# Mutating a minibinder against maize IN2-1

The target was the GST C-terminal domain of protein IN2-1 from Zea mays.

Target sequence: DGPALLPEDAAKRQFADELFASANAFTKALYSPLLSHAAVSDEVVAALDKLEADLSKFDDGPFFLGQFSLADVAYVTILERVQIYYSHLRNYDIAQGRPNLQEFIDEMNKIEAYAQTKNDPLFLLDLAKSHL

Starting binder sequence: METFEELLNEMLAELRFVKENSTPEDFEKFVKFLKETIKFYDELFEAYGGKPEGFEERAFEAIDKFI

All structures, and all gains, losses and ties in binding, were computed rather than measured.

1. The first step was M1→F + F33→Q. Binder M1, at the chain's tip, touched target H131, while F33 in helix 2 lay against target F20, A23 and A74. The variant was predicted to underperform the starting binder, which remained the working design. It could not be placed reliably on the target. A polar glutamine may have suited that nonpolar patch poorly, but the two mutations were not separated.

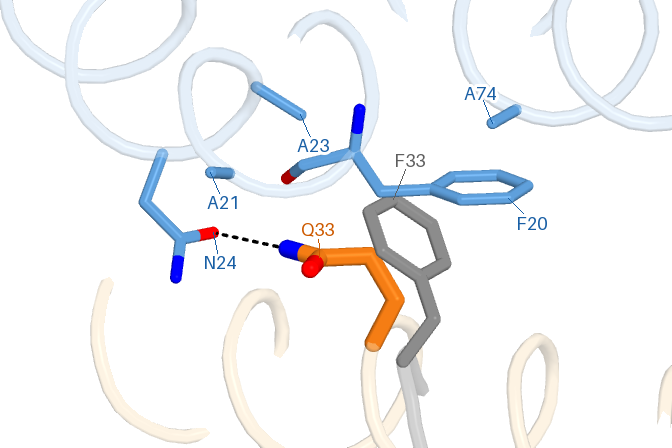
F33→Q near target F20, A23 and A74, with the old side chain gray, the new one orange and target residues blue. Dashes in these pictures mark polar contacts in a single prediction; the text counts only contacts that most of the models share.

2. K29→F replaced a helix 2 lysine that touched target L6 and F20 and formed a salt bridge with D17, but sat near the like-charged R13. Per the model, it probably enhanced recognition, and it was kept. F29 rested on target F20, while binder S22 and D26 gained hydrogen bonds to the target backbone. Aromatic packing and relief of repulsion plausibly outweighed the lost salt bridge.

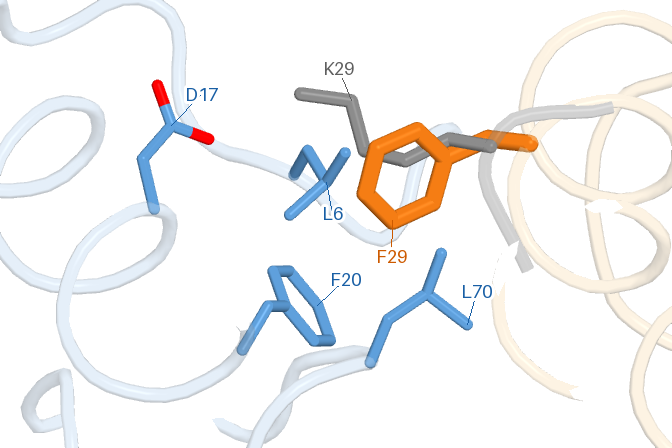
K29→F beside target L6, D17, F20 and L70.

3. F33→Y added a hydroxyl to the ring facing target F20, A23 and A74. The swap was expected to leave about as good a binder, and F33 stayed. Tyrosine still met target F20 and A74, though not A23, suggesting that the shared ring did most of the work.

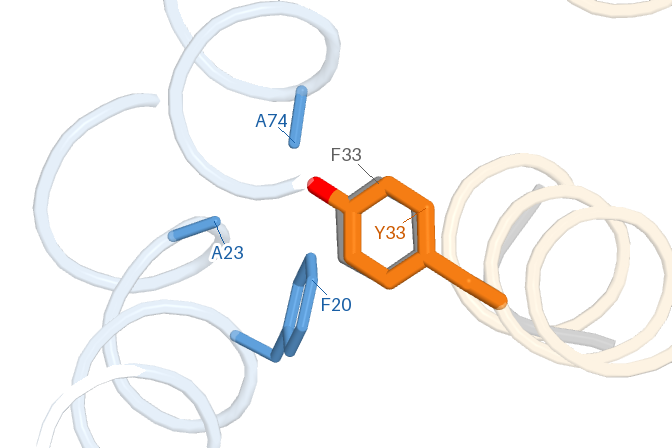
F33→Y with target F20, A23 and A74.

4. Next came E10→D + F45→L. In helix 1, E10 touched target T77, formed a salt bridge with R81 and hydrogen-bonded to N119; in helix 2, F45 touched target L35. Of the working design and the variant, the better predicted binder was the variant, so both mutations were carried forward. D10 retained both polar links, whereas L45 had no lasting contact. Binder F4 now reached target L35, and the backbone of binder E6 hydrogen-bonded to target R81. The shorter acid may have seated helix 1 better, although neither mutation was tested alone.

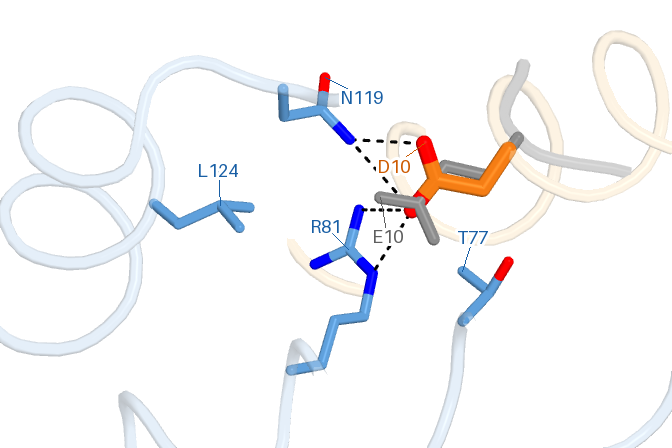
E10→D among target T77, R81, N119 and L124.

5. T3→L altered a helix 1 threonine that leaned on target Y85. Afterward, the modelled complex showed essentially unchanged binding, and T3 was retained. Leucine met target H131 instead, perhaps exchanging one contact for another of similar worth.

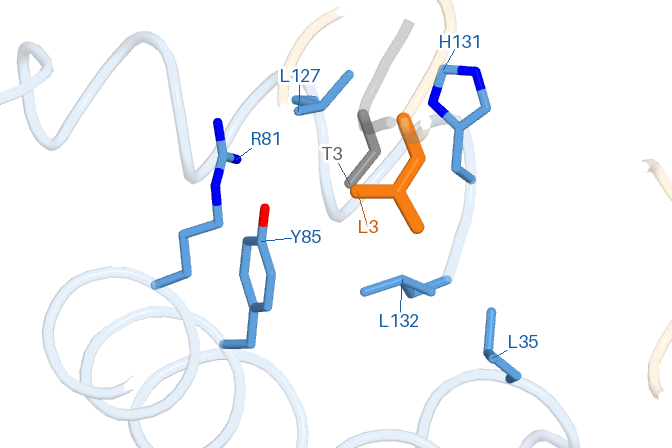
T3→L near target Y85, L127, H131 and L132.

6. E14→A + F40→G trimmed both helices. E14 touched target V73 and hydrogen-bonded to T77, while F40 covered target N24, T27 and K28. The binder carrying both roughly matched the working design in predicted binding and was not adopted. A14 and G40 only grazed the target. New contacts elsewhere, including a salt bridge from binder E6 to target R81, may have compensated.

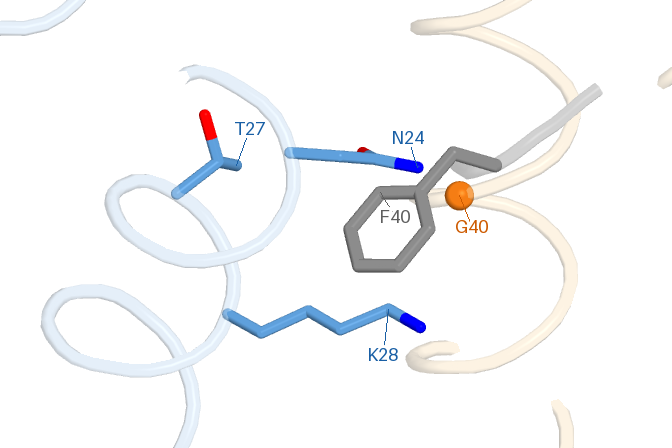
F40→G opposite target N24, T27 and K28.

7. E2→F + E14→K replaced two helix 1 acids, the first against target L127 and H131, the second against target V73 and T77. Per the model, recognition probably stayed intact, and the working design stood. F2 touched target Y85, H131 and L132, and K14 formed a salt bridge with target E80 and a hydrogen bond with T117. Contacts lost by binder F4, E6 and D10 possibly offset these gains.

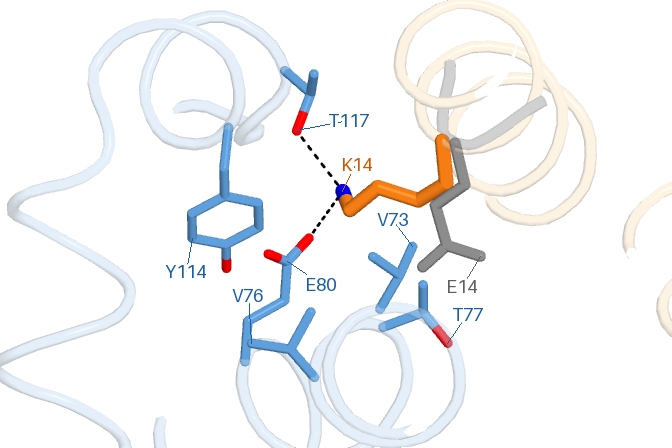
E14→K among target V73, T77, E80, Y114 and T117.

8. In K19→N + F33→I, the old helix 1 lysine shared a backbone hydrogen bond with target D1, and F33 occupied the target's F20, A23 and A74 patch. Swapping in the pair was predicted to leave a far weaker binder, so it was dropped. No dependable bound structure emerged. Branched isoleucine may have been a poor substitute for a flat ring, but K19→N could also have contributed.

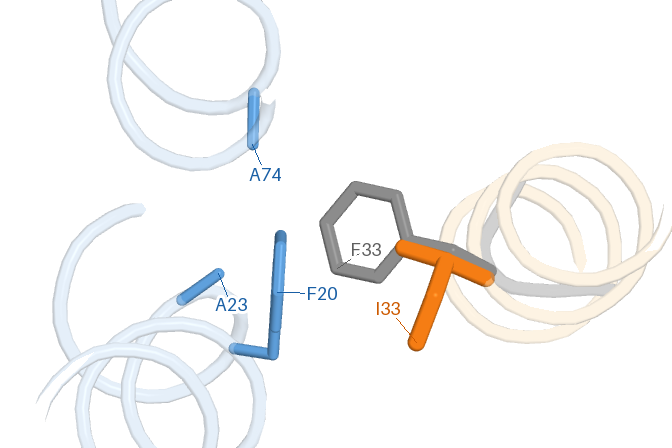
F33→I laid onto the earlier design's pose, with target F20, A23 and A74.

9. E2→K reversed the charge of the residue touching target L127 and H131. Between this variant and the working design, the prediction favored the working design by a wide margin, and E2 stayed. The variant's placement was uncertain, so contacts could not explain the drop. Since phenylalanine had been tolerated here in step 7, adding positive charge may have mattered more than losing the acid.

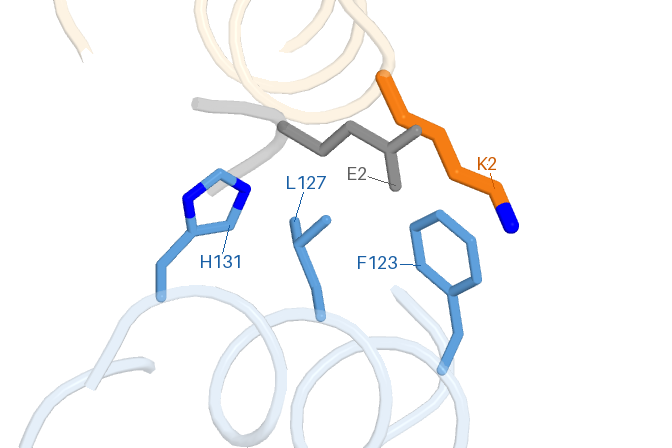
E2→K near target F123, L127 and H131.

10. E2→K + F4→I combined that reversal with a mutation at helix 1 residue F4, which touched target L35. Following both, the complex showed greatly impaired computed binding, and neither was kept. Again the binder had no trustworthy placement. The lysine alone had sufficed for a large loss, leaving the effect of isoleucine unclear.

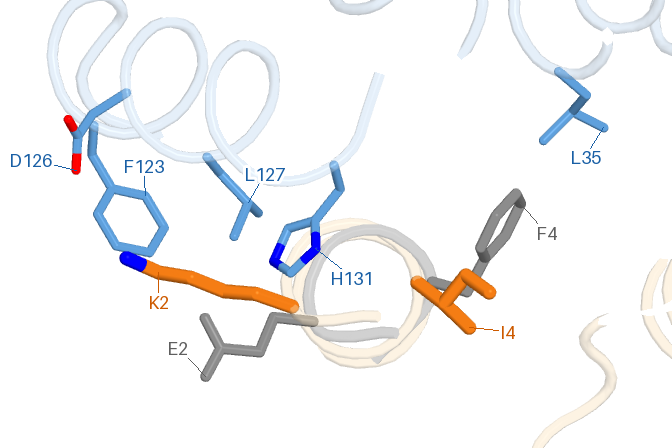
E2→K + F4→I laid onto the earlier design's pose, near target L35, F123, L127 and H131.

11. E14→D shortened the acid that touched target V73 and hydrogen-bonded to T77. This binder was predicted to outperform the working design and replaced it. D14 kept both interactions and added packing and a hydrogen bond with target Y114, although some contacts elsewhere were lost. Alanine and lysine had been tolerated in paired mutations, so the benefit probably reflected aspartate's geometry more than a need for negative charge.

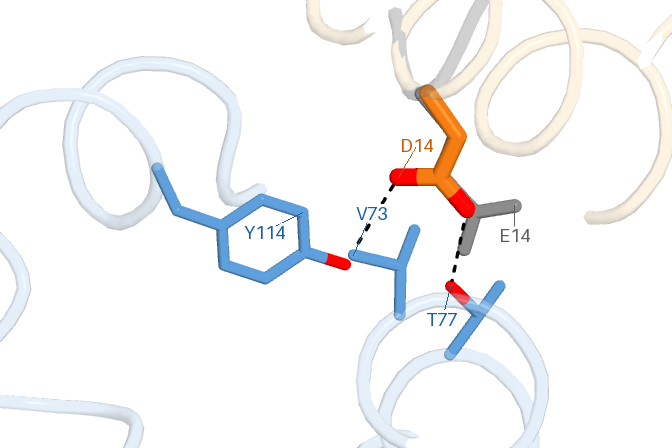
E14→D with target V73, T77 and Y114.

12. M1→V changed the binder's first residue, which by then lay against target L35. The model indicated that recognition was probably impaired, and methionine remained. Valine found no persistent partner, perhaps because its short, branched side chain lacked methionine's flexible reach.

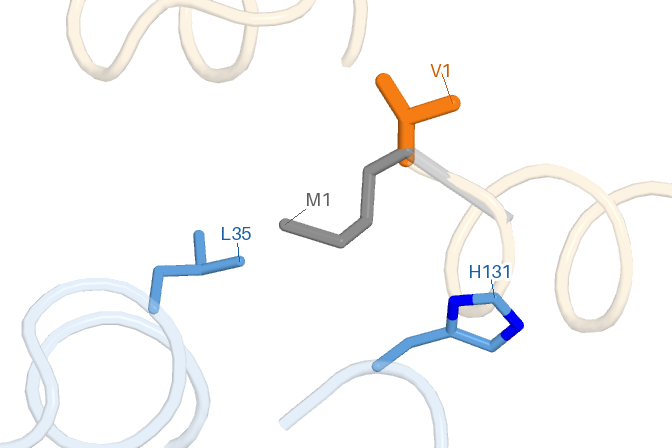
M1→V near target L35 and H131.

13. E6→S + L7→I changed neighbors in helix 1. E6 formed a salt bridge with target R81, hydrogen-bonded to N119 and touched F123, L124 and L127; binder L7 met target Y31 and I78. The swaps were expected to give a stronger binder, and both were kept. S6 hydrogen-bonded to target R81 through both backbone and side chain, I7 packed against that arginine, and binder D10 regained a hydrogen bond to target N119. A closer fit around the arginine was a plausible cause, with the credit belonging to the pair.

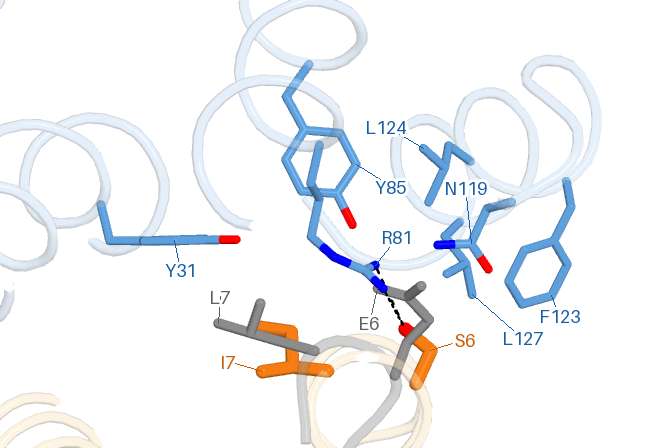
E6→S + L7→I among target Y31, R81, N119 and F123.

14. T3→L + L45→F revisited two positions: T3 touched target Y85, while L45 had no stable partner. Of the two designs, the better modelled binder was the variant, which became the working design. L3 met target H131, and the restored F45 returned to target L35 as binder F4 left it. The tie in step 5 pointed toward F45 as the cause, but the surrounding sequence had since changed, so this remained uncertain.

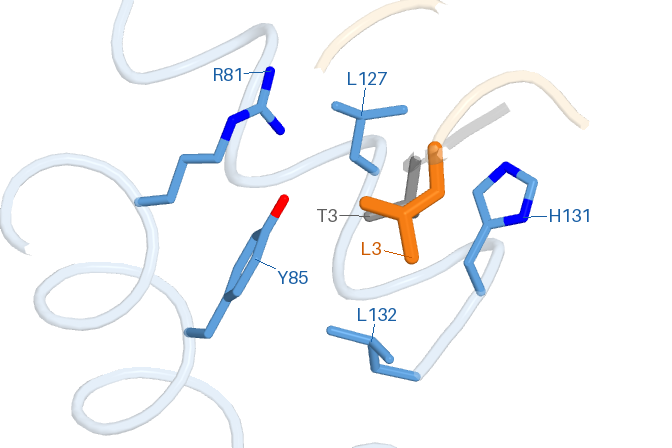
T3→L beside target R81, Y85, L127 and H131.

15. F33→Y + K65→E paired a mutation at the target's F20, A23 and A74 patch with one at a helix 3 lysine lacking regular target contact. The resulting complex showed about the same predicted binding, and neither was adopted. Y33 preserved the ring's contacts and E65 remained unengaged, which probably explained the tie.

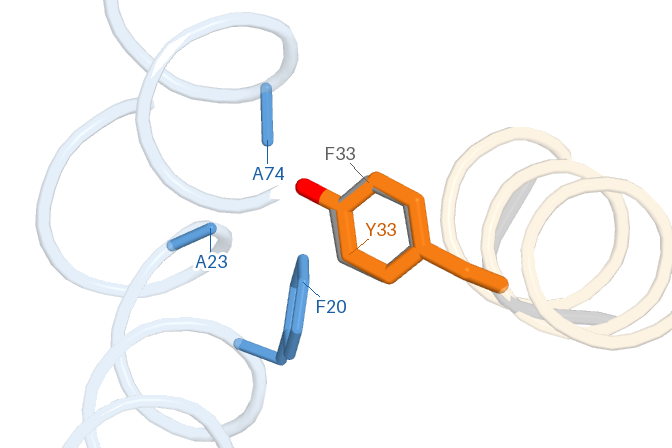
F33→Y facing target F20, A23 and A74.

16. F33→Y was then made alone, at the ring on that same patch. The variant approximately matched the working design in computed binding, and F33 stayed. Tyrosine kept the same partners, though binder F30 lost target A74 and binder Y48 lost target S32. The hydroxyl again appeared to offer no net advantage.

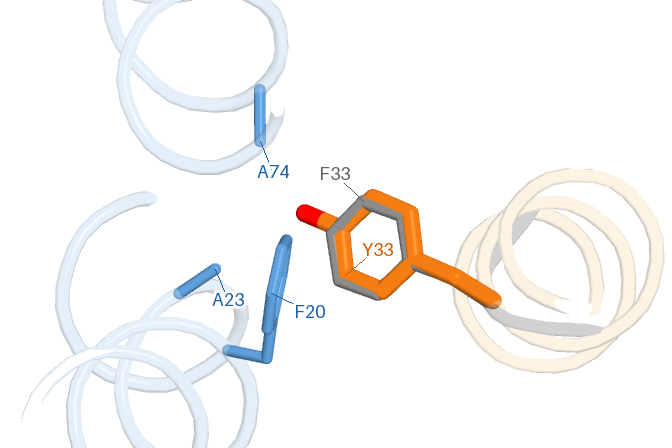
F33→Y alongside target F20, A23 and A74.

The best design came from step 14 and was predicted to bind far better than the start. It carried T3→L + E6→S + L7→I + E10→D + E14→D + K29→F, and its interface was modelled with confidence.

Final binder sequence: MELFESILNDMLADLRFVKENSTPEDFEFFVKFLKETIKFYDELFEAYGGKPEGFEERAFEAIDKFI

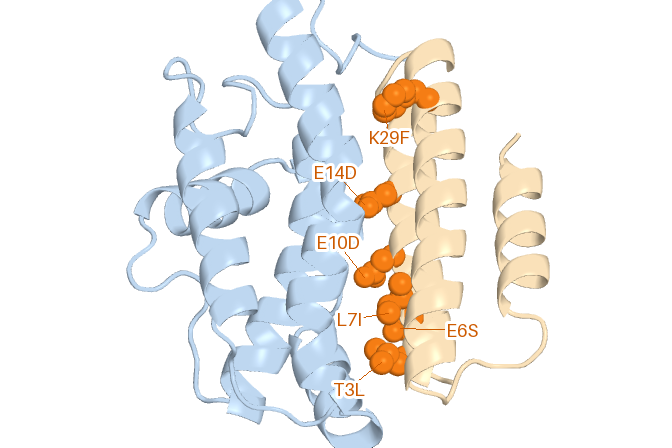
The whole final complex, with the target pale blue, the binder pale orange and side chains that differ from the start as orange spheres.

On binder helix 1, the predictions favored short polar side chains: S6 at target R81, D10 at target R81 and N119, and D14 at target T77 and Y114. Nonpolar residues flanked them, with L3 on target H131, I7 on target R81 and F17 on target F68 and V73.

On helix 2, they favored aromatic rings: F29 and F33 around target F20, and F45 on target L35. Binder F30, Y41 and Y48 also packed against the target but were never varied. Tyrosine served about equally at position 33, and the ring at 40 was dispensable in one paired mutation. The predictions argued against lysine at binder positions 2 and 29, valine at position 1 and, less certainly because other mutations accompanied them, glutamine or isoleucine at position 33.